Target, a nucleotidyltransferase domain-containing protein from the Terrabacteria group: MGVKERYAHLPPLPDDIRERLSRLGEVLRRHPVRLAYLFGSASRNLSGSADIDIAVLPGRGFSFRALYADLSLALGTDRLDLVDLRVAPPHLQAEIIATGRCILIQSEGESKCRAKYSL

Starting design, a 75-residue minibinder: QSLKDMSREELKEELKLSVSVHSPFMVKLYKQLKEVEEKEEGEENEEEKEELKIHIEILTEMFTERIDEIKELLQ

This is the structural model for those sequences.
Amino acid sequence: MGVKERYAHLPPLPDDIRERLSRLGEVLRRHPVRLAYLFGSASRNLSGSADIDIAVLPGRGFSFRALYADLSLALGTDRLDLVDLRVAPPHLQAEIIATGRCILIQSEGESKCRAKYSL
Amino acid sequence: QSLKDMSREELKEELKLSVSVHSPFMVKLYKQLKEVEEKEEGEENEEEKEELKIHIEILTEMFTERIDEIKELLQ
Repeated sequence: MGVKERYAHLPPLPDDIRERLSRLGEVLRRHPVRLAYLFGSASRNLSGSADIDIAVLPGRGFSFRALYADLSLALGTDRLDLVDLRVAPPHLQAEIIATGRCILIQSEGESKCRAKYSL
Repeated sequence: QSLKDMSREELKEELKLSVSVHSPFMVKLYKQLKEVEEKEEGEENEEEKEELKIHIEILTEMFTERIDEIKELLQ
């Protein structure tokens, strides 16, 4: 998907997006998420990116809408794509895992936040 | 597209794709774990090893569930 028409009317990413991304693990920990990745252009070159792509592997009780709202608020932007890895096509899954940056690994009942963004 | 909405032909292609795309990444992850286990010394290496084990476990579960679901639909 290379079309960004859905975001064309939105303000650009906030100037402090790097700092907001560095704290994203705290937001993700509040949700039943087992893995999270930053992927797409922001994972490769944040300075040149127009949007943020996050992929998650949900656990029990996951609400896509609730996570999207929390992430959008924390990031200060609606230029956000959120992908549920359980229903993503295999090629997208593989791309995210191979080229994305894992930003959360959360075992059952415990959380290990790992910021793997090297922006 | 939901797996349950796929034709039998589409499911066969999805299974082949899942296996061909996912297997190389799992092999790579297990090789990384083996390398870390062989270079074991210090607390930092133990944490890296544990994180990699958890990551592999979760990904293995995800891939296996997808493949098993496709196989079940093909029966």

The site is a largely nonpolar surface spanning a target helix and the strands beside it. Binder helix 1 lies along the target helix, near P90, A94 and A98. Binder helix 2 reaches I97 on that same helix and covers the target's strand residues L35, Y37, L57, C102 and I105, with the target's R34 and R114 offering positive charges nearby. All structures and outcomes described here are computed predictions, and none has been checked by experiment. Each trial mutates the template, meaning the best binder design so far.

Trial 1 is I54E, on helix 2, where the isoleucine rests against target I105 and S107. The variant comes out level in the prediction, and the template stays. The glutamate still reaches I105 but sits near the like charge of target E110. The position seems tolerant of a polar side chain.

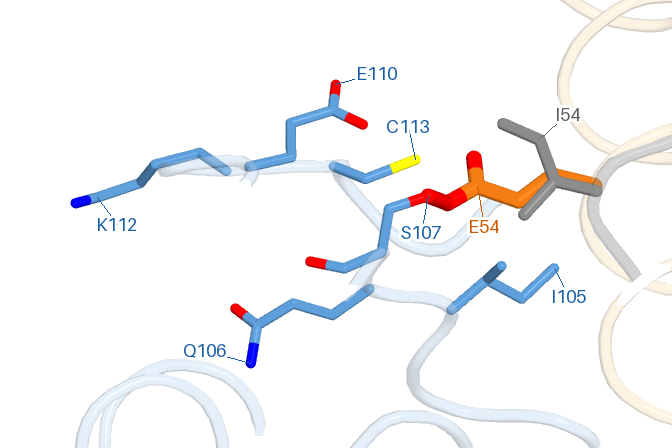
I54E near target I105, S107 and E110, with the old side chain in gray, the new one in orange and target residues in blue. Dashes in these pictures mark polar contacts in a single prediction; the description keeps to bonds found in a majority of the models.

Trial 2, F25M, replaces a helix 1 phenylalanine that touches target A94 and A98. It comes out ahead in the prediction and becomes the template. Methionine keeps both alanine contacts and adds target I97, while binder I54 loses touch with target S107. A flexible chain probably fits this helix surface more easily than a rigid ring.

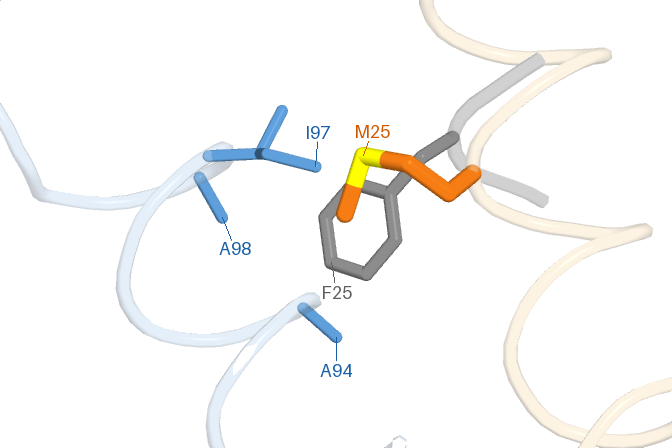
F25M with target A94, I97 and A98.

Trial 3 makes E14Y, at a helix 1 glutamate lying against target P90. The prediction is about even, so the mutation is not kept. Tyrosine meets the same proline, and binder M25 loses its contact with target A94. The ring finds no new partner, which may be why it adds nothing.

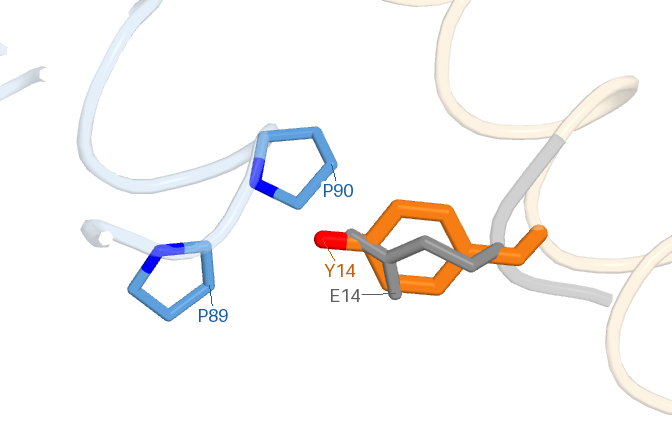
E14Y beside target P89 and P90.

In trial 4, L17F changes a helix 1 leucine in contact with target P90 and H91. This variant falls behind the template and is dropped. Phenylalanine touches the same residues, so the contacts do not explain the loss, though the ring may be a poorer fit in shape.

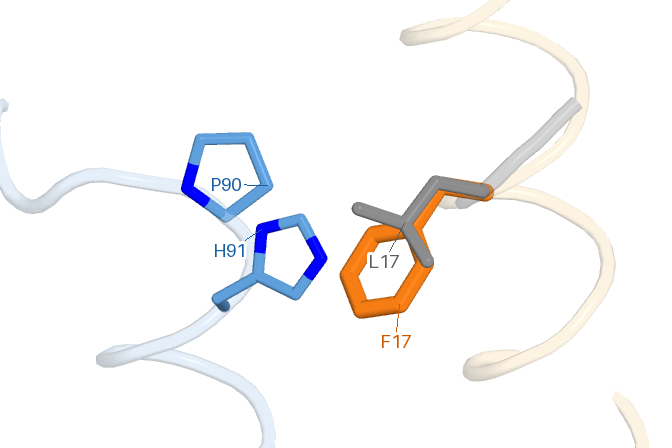
L17F at target P90 and H91, with the old binder laid onto the new pose.

Trial 5 is M25S+K28F+E51N+H55Q. On helix 1, M25 touches target A94, I97 and A98, and K28 has no lasting partner. On helix 2, E51 forms a salt bridge with target R114, while H55 hydrogen-bonds to target Y37 and sits among L35, C102 and I105. The prediction puts the combination ahead, and all four mutations enter the template.

Binder S25 retains only target I97, but F28 now covers target I97 and A98. Binder N51 trades the salt bridge for contact with target I105, and Q55 keeps the hydrogen bond to target Y37 along with the C102 and I105 contacts. Elsewhere, binder L29, I58 and M62 gain target I97, L57 and L85, respectively. Binder L17 leaves target H91, and binder H22 loses a hydrogen bond to target Q93. Broader nonpolar packing plausibly outweighs the lost polar interactions, but no single mutation can take the credit.

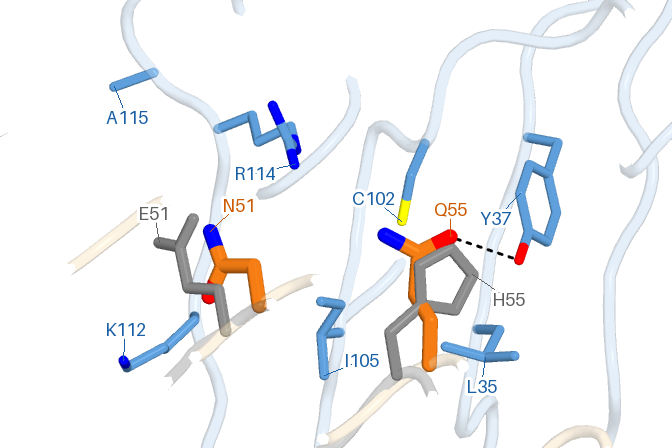
H55Q+E51N with target L35, Y37, C102, I105 and R114.

Trial 6 combines S18L+S25Y+Q55M+R66V. On helix 1, S18 grazes target P90 and S25 meets target I97. On helix 2, Q55 hydrogen-bonds to target Y37, and R66 to the backbone of target R86. The variant comes out far behind and is discarded. Both hydrogen bonds are gone and the binder shifts on the target. Binder L18 and V66 meet target P90, Y25 meets target I97 and A98, and M55 meets target Y37, C102 and I105. Binder L3 arrives at P90 as L17 and V21 leave it, binder E14 hydrogen-bonds to target H91, and binder F28 loses I97. Added bulk on helix 1, the lost polar anchors, or both could be responsible.

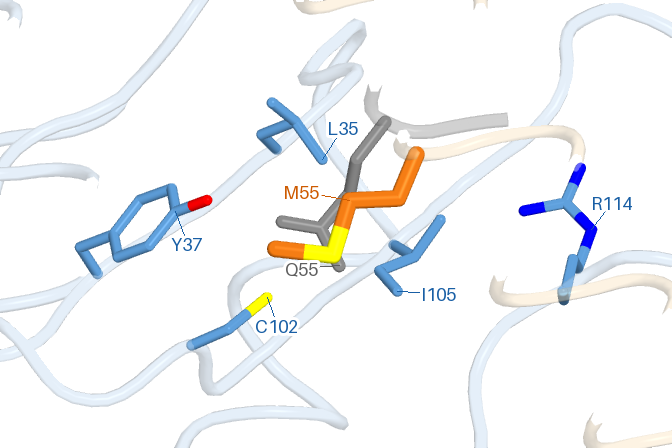
Q55M among target L35, Y37, C102 and I105.

Trial 7, L59E, alters a helix 2 leucine nestled against target L35 and I97. The prediction places it far behind, and the template stands. The variant cannot be placed reliably on the target, so its contacts are unknown. The likely cause is the cost of burying a carboxylate between nonpolar side chains.

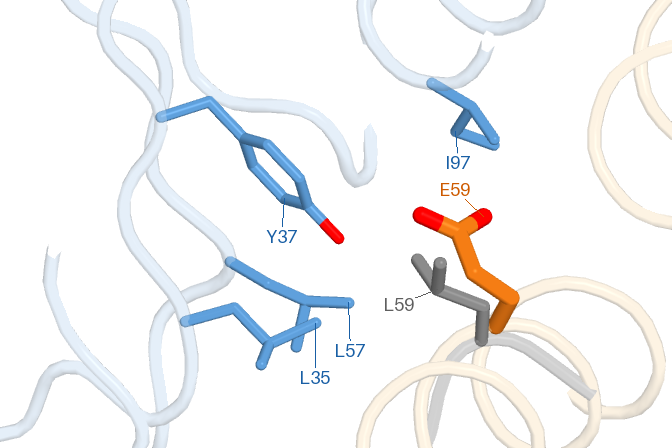
L59E laid onto the earlier design's pose, with target L35, Y37, L57 and I97.

Trial 8 is H22A, at a helix 1 histidine that no longer makes consistent contact with the target. It comes out ahead and is carried forward. Alanine has no regular target partner either, so the contacts leave the gain unexplained.

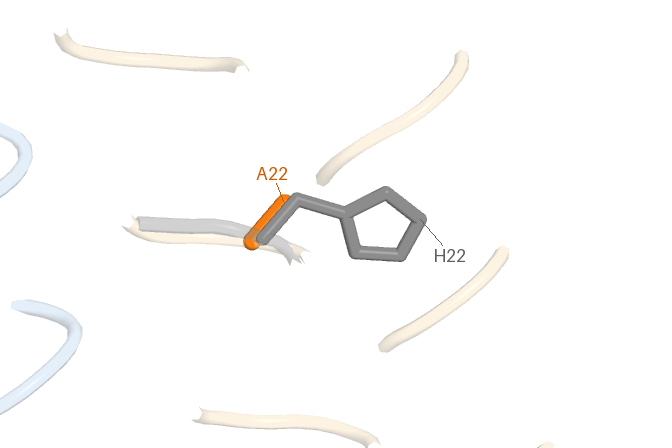
H22A, with no target residue near enough to draw.

Trial 9 makes T60G, on helix 2, where the threonine has no stable contact with the target. The variant moves ahead in the prediction and becomes the template. Glycine adds no contact, and the reason for the gain is unclear. Since glycine usually destabilizes helices, the result is a poor basis for a general rule.

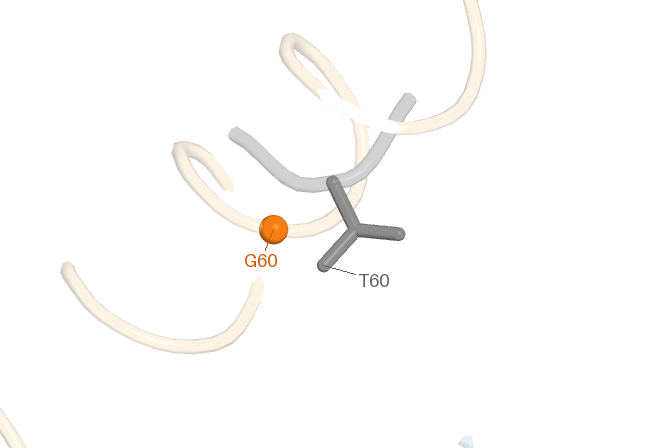
T60G, with no target residue within drawing range.

In trial 10, E57K reverses the charge of a helix 2 residue that does not steadily engage the target. The result is roughly a tie, and E57 stays. Lysine also finds no lasting partner, which suggests that charge here matters little to the interface.

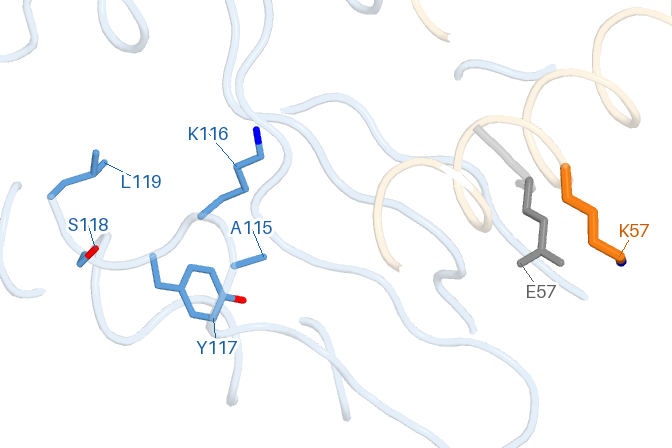
E57K with the target stretch from A115 to L119.

Trial 11 is V21A+I54L+Q55I+E65D. On helix 1, V21 touches target P90 and A94. On helix 2, I54 touches target I105, Q55 hydrogen-bonds to target Y37, and E65 has no regular partner. The set comes out level in the prediction and is not adopted. Binder A21 keeps only P90, L54 adds target R114, I55 lies on target C102 and I105 without the hydrogen bond, and D65 remains unengaged. Binder E50 gains a salt bridge to R114, binder N51 reaches target K116, and binder I58 loses target L57. Gains and losses may cancel, and in this combination the bond to Y37 appears dispensable.

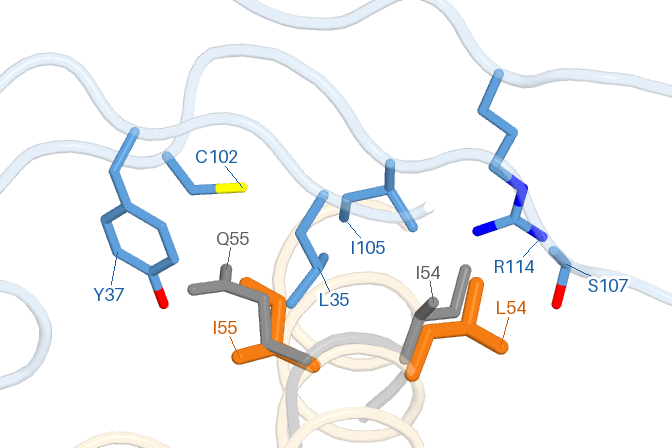
Q55I+I54L with target Y37, C102, I105 and R114.

Trial 12, S25E, changes the helix 1 serine that sits against target I97. It lands far behind the template and is dropped. Glutamate contacts target A94 as well as I97, but neither side chain can compensate its charge. As phenylalanine, methionine and serine have all been accommodated here, charge is a likelier problem than size alone.

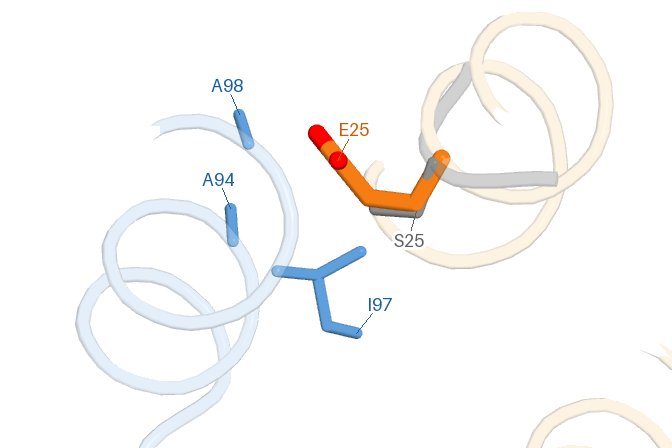
S25E facing target A94, I97 and A98.

Trial 13 makes N51V, at a helix 2 asparagine touching target I105. The prediction puts it behind, so N51 remains. Valine touches the same residue, and the contacts offer no explanation. A side chain branched close to the backbone may suit this spot in the helix poorly.

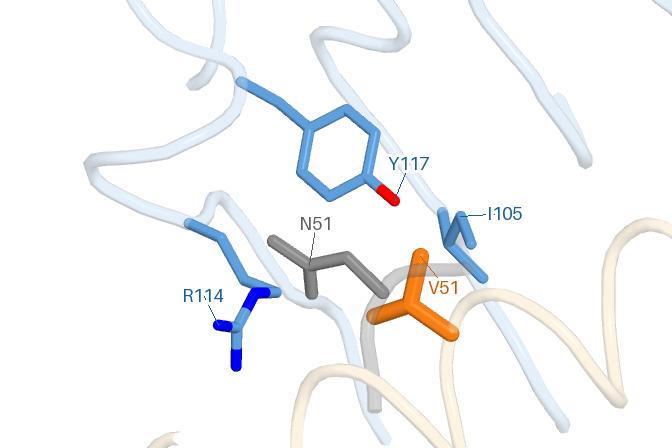
N51V near target I105, R114 and Y117.

Trial 14 is S18G, where the helix 1 serine only brushes target P90. The variant comes out behind and is set aside. Glycine makes no lasting contact, and binder E14 also loses its hold on P90. Extra backbone flexibility may loosen this part of the helix.

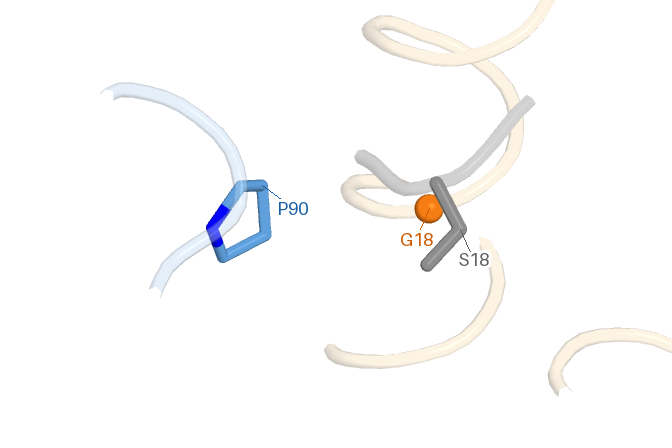
S18G beside target P90.

In trial 15, E61D shortens the helix 2 glutamate that forms a salt bridge with target R34. The prediction is essentially unchanged, and the template keeps E61. Aspartate no longer holds the arginine, so this salt bridge seems to contribute little, as is common for ion pairs exposed to water.

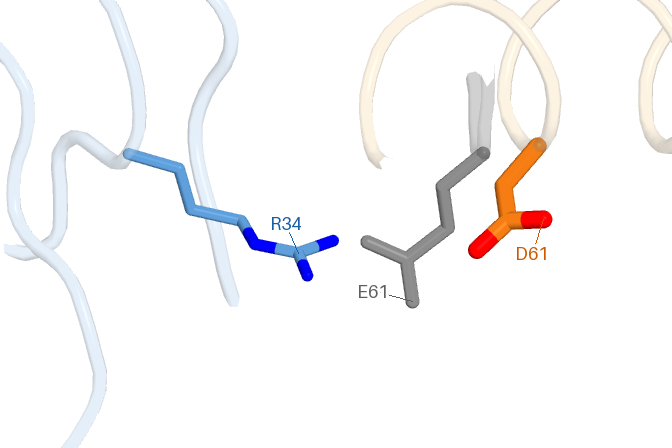
E61D with target R34.

Trial 16, Q55K, replaces the glutamine that hydrogen-bonds to target Y37 and lies against C102 and I105. It falls behind in the prediction and is not kept. Lysine gives up those contacts and touches target L35 instead. Its charge probably suits this mostly nonpolar patch less well than a neutral amide does.

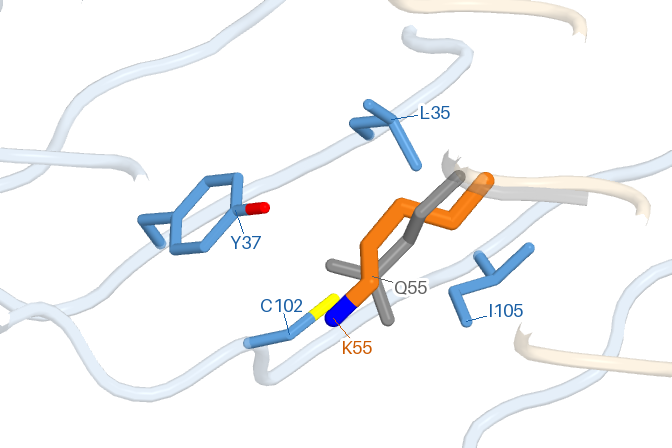
Q55K with target L35, Y37, C102 and I105.

Trial 17 is Q55W, at the same glutamine set among target Y37, C102 and I105. The variant comes out far behind, leaving the template as it is. No dependable arrangement of the complex emerges, so there are no contacts to read. Tryptophan is probably too large for a space that accepts histidine, glutamine or isoleucine.

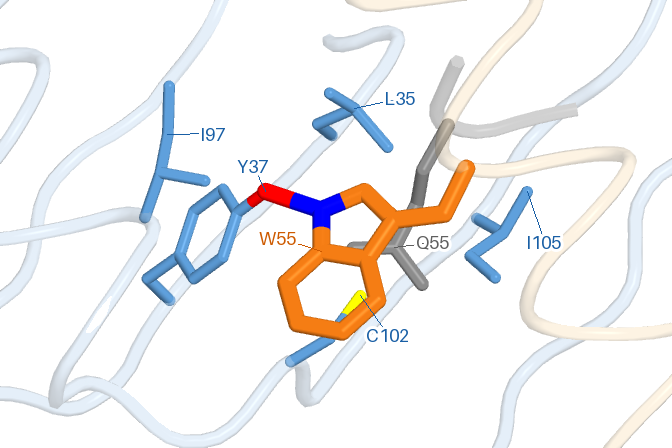
Q55W with target L35, Y37, I97, C102 and I105.

The best design overall is the template from trial 9, which carries H22A+F25S+K28F+E51N+H55Q+T60G. It comes out far ahead of the starting design in the prediction, and its interface is modelled with confidence.

Final sequence: QSLKDMSREELKEELKLSVSVASPSMVFLYKQLKEVEEKEEGEENEEEKENLKIQIEILGEMFTERIDEIKELLQ

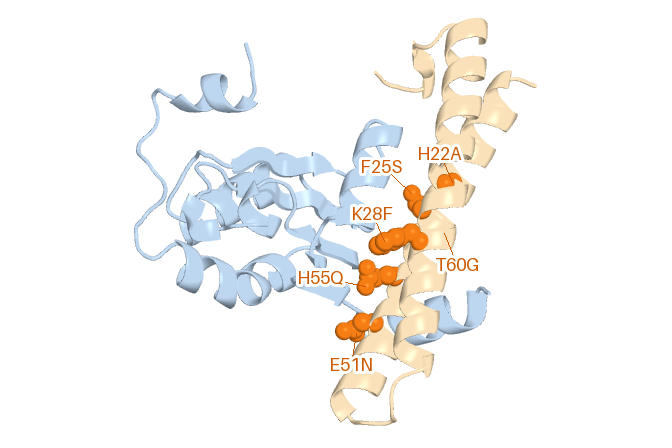
The whole final complex, with the target in pale blue, the binder in pale orange and side chains that differ from the start as orange spheres.

Against this target, the predictions favor broad nonpolar packing around I97 and the neighboring strands. On binder helix 1, E14, L17 and V21 cover target P90, with leucine preferred to phenylalanine at 17 and serine to glycine at neighboring 18. Binder S25, F28 and L29 gather on target I97. An uncharged residue is favored at 25, and a small one there works alongside an aromatic at 28, although that pairing arises only within a larger set of mutations.

On binder helix 2, the hydrophobic I58, L59, M62 and F63 cover target L35, L57, L85 and I97, though only L59 is probed directly. Binder position 55 favors a neutral side chain of moderate size, such as a glutamine that can hydrogen-bond to target Y37, and 51 prefers asparagine to valine. Binder R66 adds a hydrogen bond to the backbone of target R86, whose separate worth is unknown. Binder positions 14, 54, 57 and 61 tolerate the substitutions tried, while A22 and G60 are favored for reasons the contacts do not reveal. Above all, the predictions favor keeping negative charge away from binder positions 25 and 59, and keeping tryptophan and, less sharply, lysine away from 55.